# Fitting a minibinder around an exposed tryptophan

A tryptophan, with its broad aromatic ring, is the landmark of this site on a carboxymuconolactone decarboxylase-like domain-containing protein from Alphaproteobacteria. An 83-residue minibinder faces it with its second and third helices. All structures and binding effects described here are computed estimates that experiments would have to confirm.

Target sequence: MKRPSGGRGRELASVAPLLDELTQDILYDKVWERSELSPRDRSLITITCLVALDRDQAQGHMELGLENGLTVEELGEAIAHIAFYAGWPVAVSAARKLKTLVDAQAQDG

Starting binder: SRARRLRRQLEEALEAAIELAEEDEDGDEDIKFLVEDAALTLEVFDELVDVDDDEVDPAILRPFELSLQTLQRRYQAIVRRRQ

Predicted complex (target, then binder):
Amino acid sequence: MKRPSGGRGRELASVAPLLDELTQDILYDKVWERSELSPRDRSLITITCLVALDRDQAQGHMELGLENGLTVEELGEAIAHIAFYAGWPVAVSAARKLKTLVDAQAQDG
Amino acid sequence: SRARRLRRQLEEALEAAIELAEEDEDGDEDIKFLVEDAALTLEVFDELVDVDDDEVDPAILRPFELSLQTLQRRYQAIVRRRQ
């Protein structure tokens, strides 16, 4: 039962198989399946954490967030909001990642 | 003051990033972004923070302190990989 998939795949699974298994079995198969928060809201929370921590994986989760019902406009607002709490460099990096996604979608059309 | 010291640190981060860019013959995008992000951070700081106000709310300063930490961490990562 796959939900979000990490950006560059599972390169650490070969060296940390238990961590990968627990991530699948608990985070994705249990936490993300709970109804108390929608997949949309869980995506927004996950994106916010990854942006604030300056993680490249934020881009893949923005893409999933769009699939889960977030809009580009909402993500832009969230990024601006994050700047006031987590700082401007991480927010600008997130904006660059969002632009990459938007540009890619325009070419696919 | 704390605001004034923070501004000086942000200026120093920008100056250090510019020095990396001046030495960069390869067009490293990480260096370009470091300069852009440091410059934007200082610009936003100057619009939002009065360094002469002894009663600046620490909550206003906190995102700029985090910005400085990010800029410093990115600077060090660039310097380390160029050795």

The target's site consists of D54 and the mostly helical stretch from A83 to K97, including that tryptophan, W88. All other residues named belong to the binder. Each variant is built on and compared with the best design so far, called the working design.

## D37->M/P63->A

The binder's D37, on helix 2, touches the target's P89 and V92 and forms a salt bridge with R96. P63, on helix 3, meets F84 and Y85. What do methionine and alanine do here?

Predicted binding is greatly reduced, and no reliable binding arrangement emerges. Losing a salt bridge without a replacement may contribute, though the substitutions are not separated.

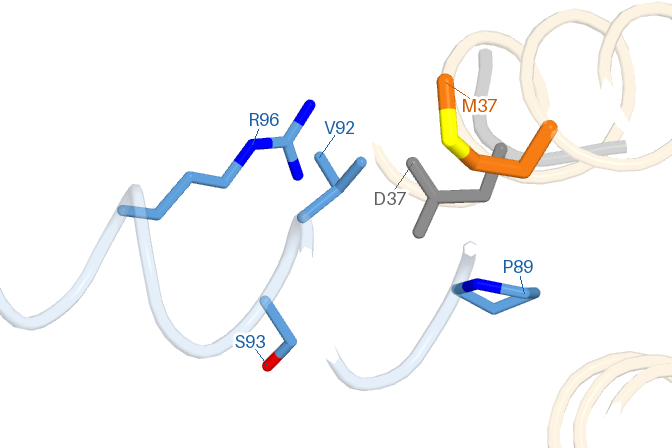
D37->M near the target's P89, V92, S93 and R96, with the old side chain gray, the new one orange and target residues blue. The close-ups each come from a single predicted structure, whose polar contacts are dashed; the discussion ignores those that don't recur across predictions.

## F64->A/R74->W

On helix 3, F64 rests against the target's W88, while R74 pairs with D54, touches P89 and hydrogen-bonds to S93. Can alanine and tryptophan take over?

The variant ranks worse, and its placement is uncertain. Alanine probably covers less of W88, and tryptophan cannot supply arginine's charge.

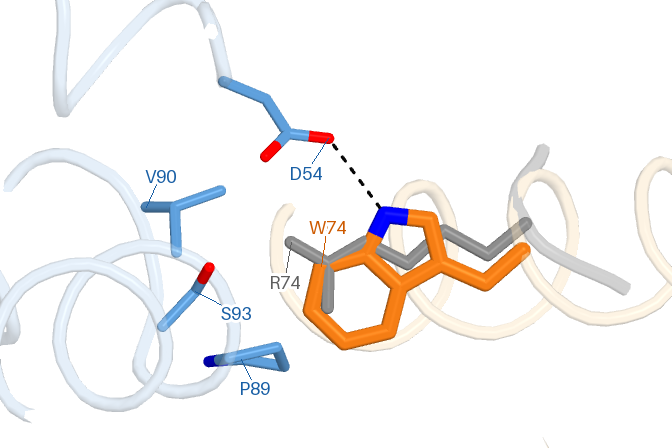
R74->W beside the target's D54, P89, V90 and S93.

## V44->Q/F64->M

V44 on helix 2 and F64 on helix 3 both contact the target's W88. How do more flexible side chains fare?

The predicted effect is positive, and this becomes the working design. Q44 and M64 both retain contact with W88. They may mold to its ring better than branched valine and rigid phenylalanine, but neither can take the credit alone.

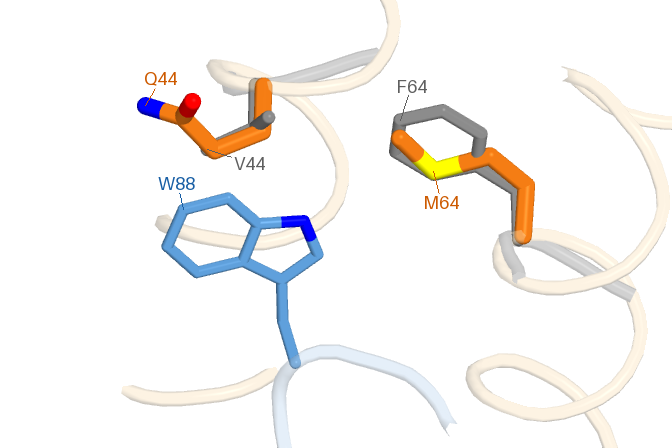
V44->Q/F64->M around the target's W88.

## D37->F/R74->M

The binder's D37 and R74 form salt bridges with the target's R96 and D54, respectively. What if both become hydrophobic?

This variant ranks far worse, with no dependable model of the complex. The likely cost is giving up charge pairing on both helices at once.

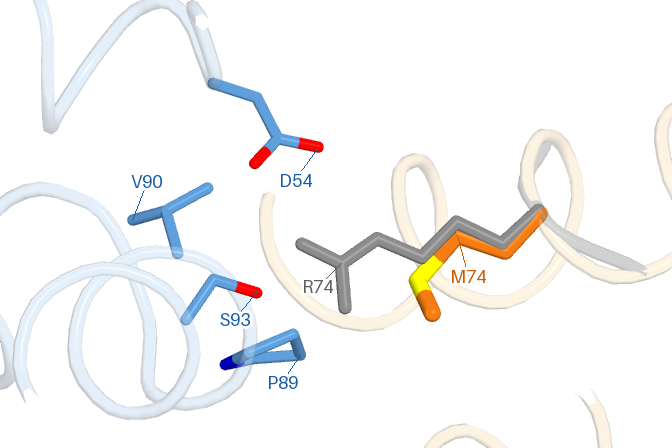
R74->M laid onto the earlier design's pose, near the target's D54, P89 and S93.

## A59->E/P63->A

On helix 3, A59 has no steady target contact, and P63 lies against the target's F84 and Y85. What comes of adding an acid and removing the proline?

Predicted binding is improved, and both substitutions carry forward. E59 only grazes F84 and Y85, A63 contacts F84 and W88, and the binder's L48 now reaches W88. Replacing proline may let the helices settle differently against these rings, although E59 could also contribute.

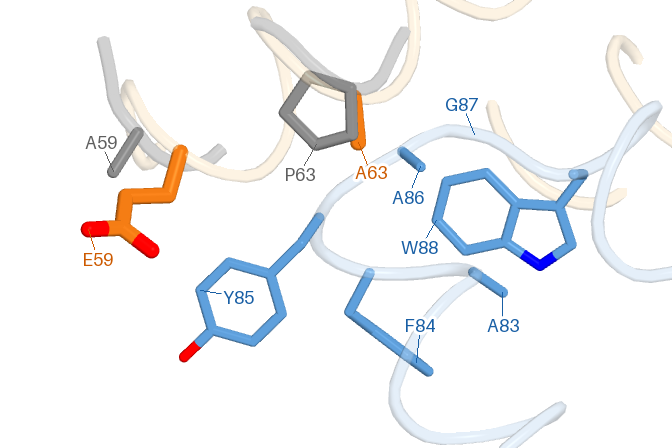
A59->E/P63->A beside the target's F84, Y85 and W88.

## F33->L/Q44->S/L48->Y/S67->W

F33 touches the target's R96, Q44 meets W88, and L48 contacts F84 and W88. S67 sits against P89 and hydrogen-bonds to the W88 backbone. How does resizing them all turn out?

The predicted effect is strongly negative, leaving the new contacts uncertain. One suspect is tryptophan at 67, which removes the hydroxyl and adds bulk close to the target's backbone.

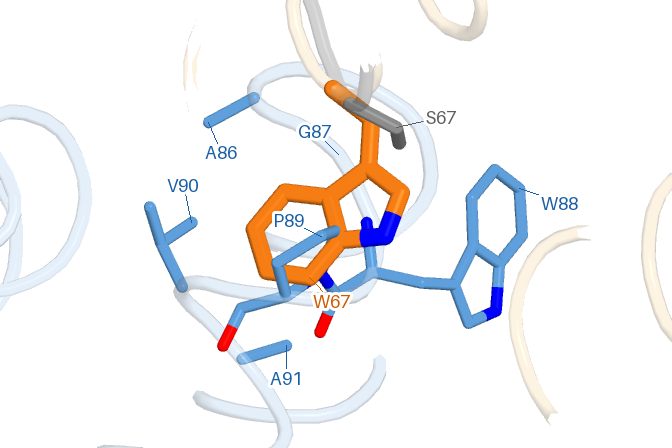
S67->W overlaid on the earlier pose, with target residues A86 to A91.

## F33->L/E36->F/L48->N/E59->L

F33 leans on the target's R96, and E36 pairs with its charge. L48 contacts F84 and W88, while E59 brushes F84 and Y85. Does redistributing polar and nonpolar groups help?

Predicted binding falls sharply, and the binder finds no convincing position. Plausibly, R96 misses its acidic partner and polar asparagine suits the aromatic patch poorly.

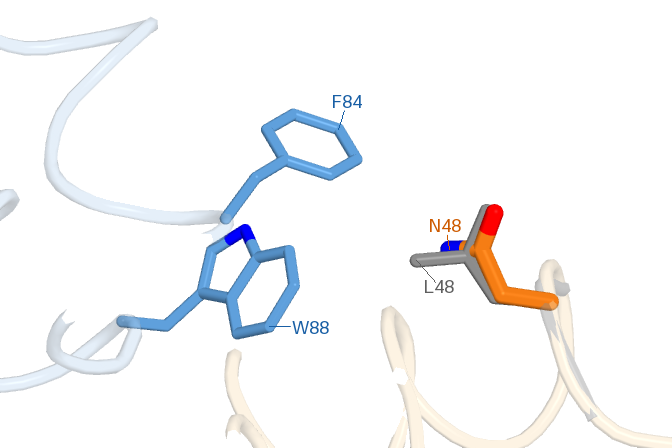
L48->N placed on the earlier pose, beside the target's F84 and W88.

## E29->D/D37->M

On helix 2, E29 has no lasting target contact, while D37 touches the target's P89 and V92 and pairs with R96. How does methionine at 37 fare alongside a shorter acid at 29?

The pair ranks far worse, without a trustworthy docking geometry. Again R96 loses a partner, and aspartate at 29 is probably too short to stand in.

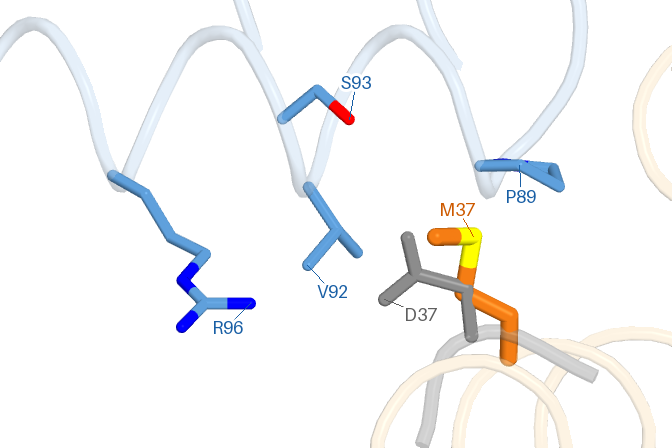
D37->M facing the target's P89, V92, S93 and R96.

## T41->V/E59->I

T41, on helix 2, skims the target's W88 and P89, as E59 does F84 and Y85. What happens when these light contacts turn hydrophobic?

Predicted binding is much reduced, and no clear complex results. Such marginal contacts do not explain so large an effect.

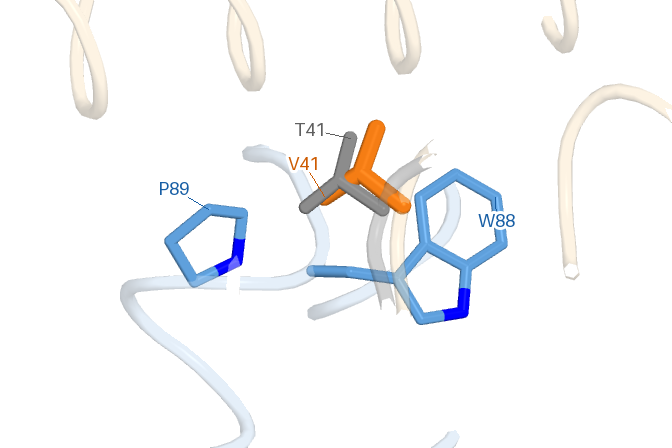
T41->V next to the target's W88 and P89.

## D37->E/L48->I

D37 pairs with the target's R96 beside P89 and V92, and L48 lies against F84 and W88. Do conservative substitutions matter here?

They do: the variant ranks worse. E37 keeps the old contacts and adds a hydrogen bond to S93, and I48 still meets both rings, but the binder's R74 loses touch with P89. The altered shapes may fit less comfortably, though the contacts offer no clear cause.

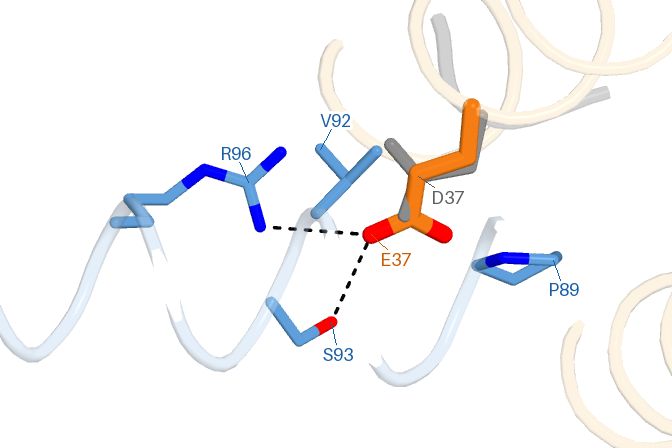
D37->E among the target's P89, V92, S93 and R96.

## I60->L/L71->R

On helix 3, I60 contacts the target's F84 and L71 contacts P89. What follows from reshaping one and charging the other?

The predicted effect is large and negative, with the interface unresolved. Arginine is a plausible cause, since proline's nonpolar ring offers nothing to offset a buried charge.

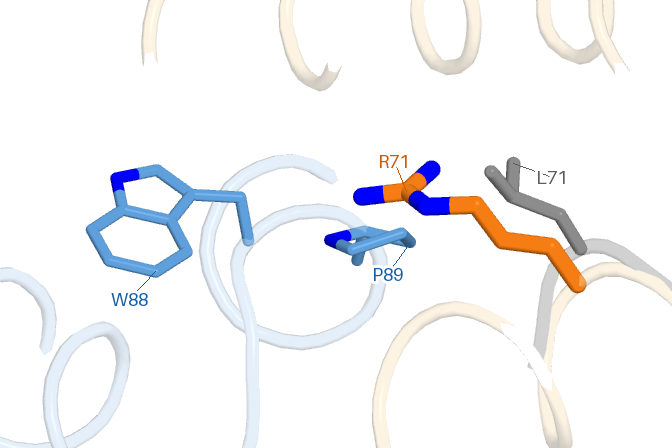
L71->R superimposed on the earlier pose, near the target's W88 and P89.

## Q44->R/I60->V

Q44 lies against the target's W88, and I60 against F84. Arginine can stack on aromatic rings, and valine is a smaller relative of isoleucine. Do they suit these spots?

This combination ranks far worse and cannot be placed reliably. Arginine may be hard to accommodate beside W88, or valine may fall short of F84.

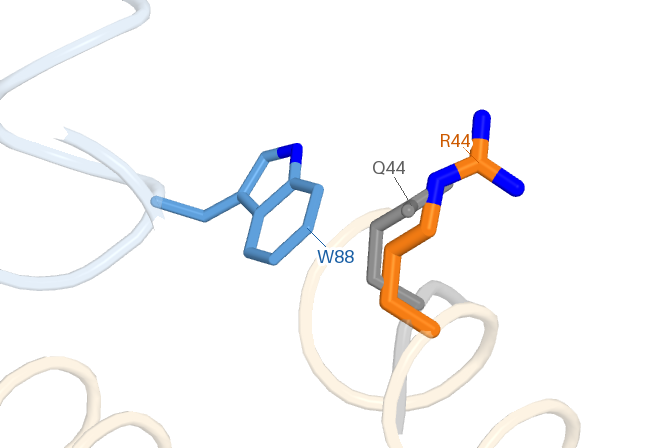
Q44->R beside the target's W88.

## F33->D/T41->S/M64->F/S67->T

F33 touches the target's R96, T41 grazes W88 and P89, M64 rests on W88, and S67 hydrogen-bonds to its backbone. What do an acid, a restored phenylalanine and exchanged hydroxyl residues achieve?

Predicted binding drops steeply, and the new contacts cannot be assigned. Threonine's extra methyl and phenylalanine's rigid ring might crowd W88, but no single cause is isolated.

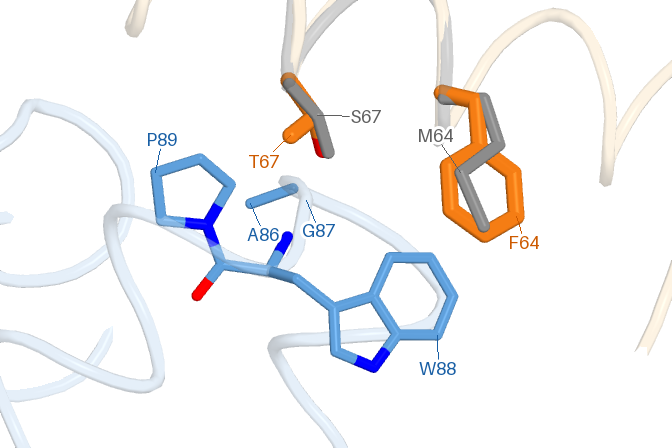
M64->F/S67->T laid onto the earlier pose, with the target's A86, G87, W88 and P89.

## D37->R/Q44->E/A63->F/L71->M

D37 pairs with the target's R96, Q44 touches W88, A63 meets F84 and W88, and L71 contacts P89. How does the site respond to new charges and added bulk?

The variant ranks far worse, with no settled orientation. Arginine at 37 probably repels R96, and phenylalanine may overfill the space at 63.

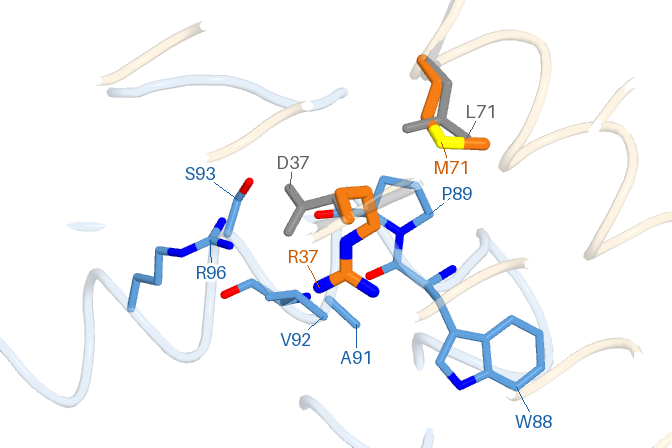
D37->R/L71->M overlaid on the earlier pose, near the target's W88, P89, V92 and R96.

## A63->R/L66->R

Along helix 3, A63 sits against the target's F84 and W88, and L66 against A86. Can arginines serve here?

The predicted effect is strongly negative, and the bound arrangement is unclear. Long, charged side chains seem poorly matched to this close, largely nonpolar surface.

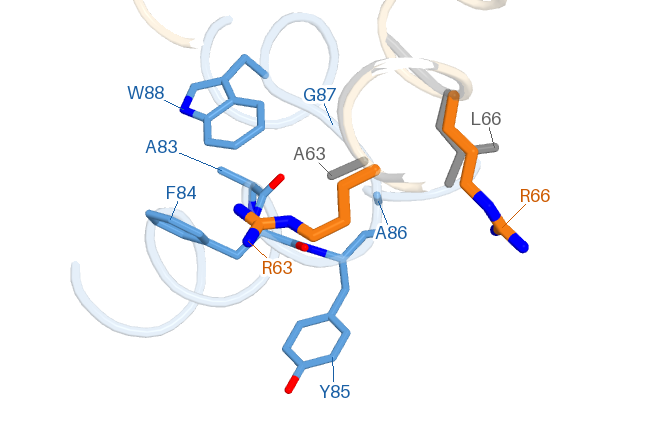
A63->R/L66->R placed on the earlier pose, along target residues A83 to W88.

## D37->Q/A38->V/A63->I/S67->Q

D37 pairs with the target's R96, while A38 has no steady target contact. A63 meets F84 and W88, and S67 hydrogen-bonds to the W88 backbone. What if each grows larger?

Predicted binding is greatly reduced, with no credible fit. Crowding at 63 and 67 and the loss of charge at 37 could each contribute.

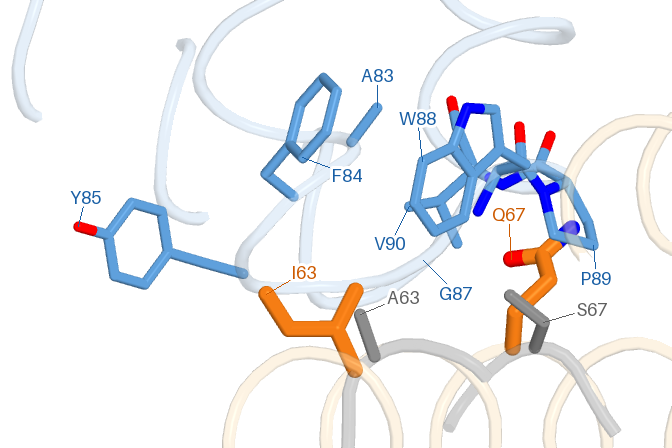
A63->I/S67->Q superimposed on the earlier pose, near the target's F84, Y85, W88 and P89.

## F33->E/D37->M/L40->I/Y75->R

F33 touches the target's R96, and D37 pairs with it while contacting P89 and V92. L40 just reaches V92, and Y75, on helix 3, has no steady target contact. What happens when the acid moves a turn along helix 2, with these accompanying substitutions?

The variant ranks better and becomes the working design. E33 forms a salt bridge with R96 and a hydrogen bond with S93, M37 lies across P89, V92 and S93, and I40 rests on V92. R75 makes no steady contact.

Elsewhere on the binder, E29 now pairs with R96, E36 reaches V92, and R73 pairs with D54, while A63 loses contact with F84 and R74 with P89. Earlier variants containing D37->M rank far worse, so context appears decisive. E33 may take over the charge pairing and free position 37 for nonpolar packing, although no variant isolates this.

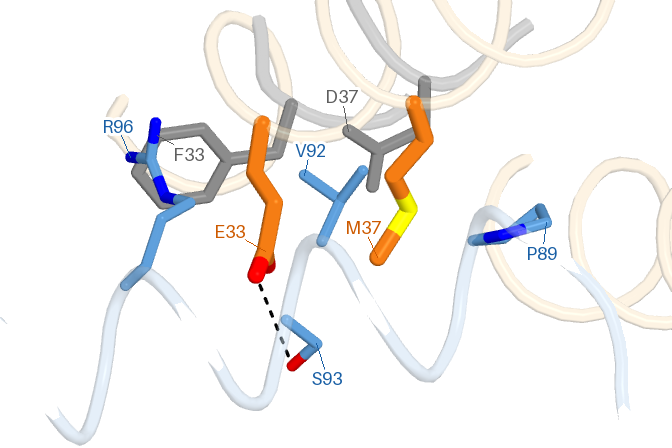
F33->E/D37->M with the target's P89, V92, S93 and R96.

## M37->N/L48->M

M37 covers the target's P89, V92 and S93, and L48 contacts F84 and W88. How do a short amide and a flexible methionine compare?

The predicted effect is strongly negative. N37 only brushes P89, V92, S93 and R96, while M48 keeps both aromatic contacts. The binder's A63 regains F84, but E29 loses its bridge to R96 and E36 its contact with V92. Thinner packing at 37 is the likelier explanation.

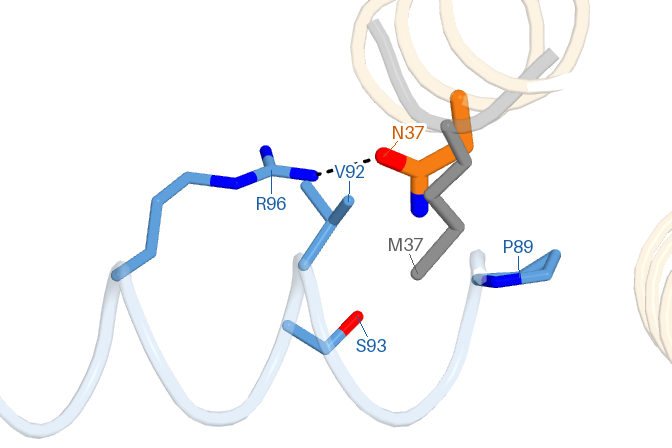
M37->N near the target's P89, V92, S93 and R96.

## The final design

The best design overall carries F33->E/D37->M/L40->I/V44->Q/A59->E/P63->A/F64->M/Y75->R. It ranks far better than the start, and its interface is predicted with confidence.

Final binder: SRARRLRRQLEEALEAAIELAEEDEDGDEDIKELVEMAAITLEQFDELVDVDDDEVDPEILRAMELSLQTLQRRRQAIVRRRQ

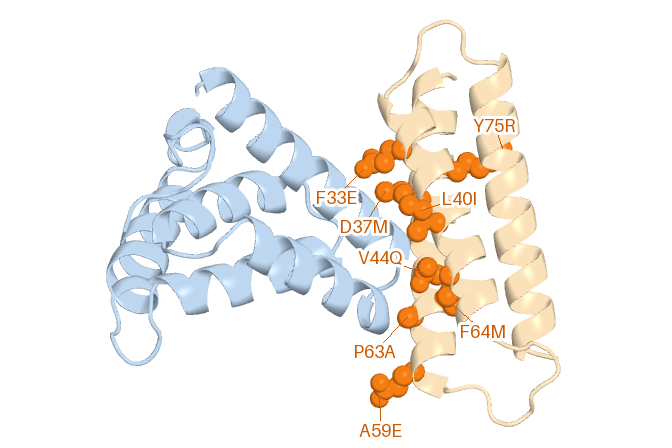
The final complex, with the target pale blue, the binder pale orange and side chains that differ from the start as orange spheres.

## What this target wants from a binder

Around the target's F84, Y85 and W88, the predictions favor flexible, uncharged Q44 and M64, aliphatic L48 and I60, and a small A63. Along helix 3, they favor keeping S67 for its hydrogen bond to the W88 backbone, L66 against A86, and L71 against P89.

Around the target's R96, they favor glutamates at binder positions 29, 33 and 36, with M37 and I40 covering nearby V92. Methionine at 37 is favored only in the combination that includes E33. The binder's R73 and R74 supply positive charge for the target's D54.

The predictions argue against bulk at 63 or 67, arginine on the nonpolar patch, replacing R74, and removing an acid near R96 without supplying another. Because every variant combines substitutions, these preferences are best read in the context of neighboring residues.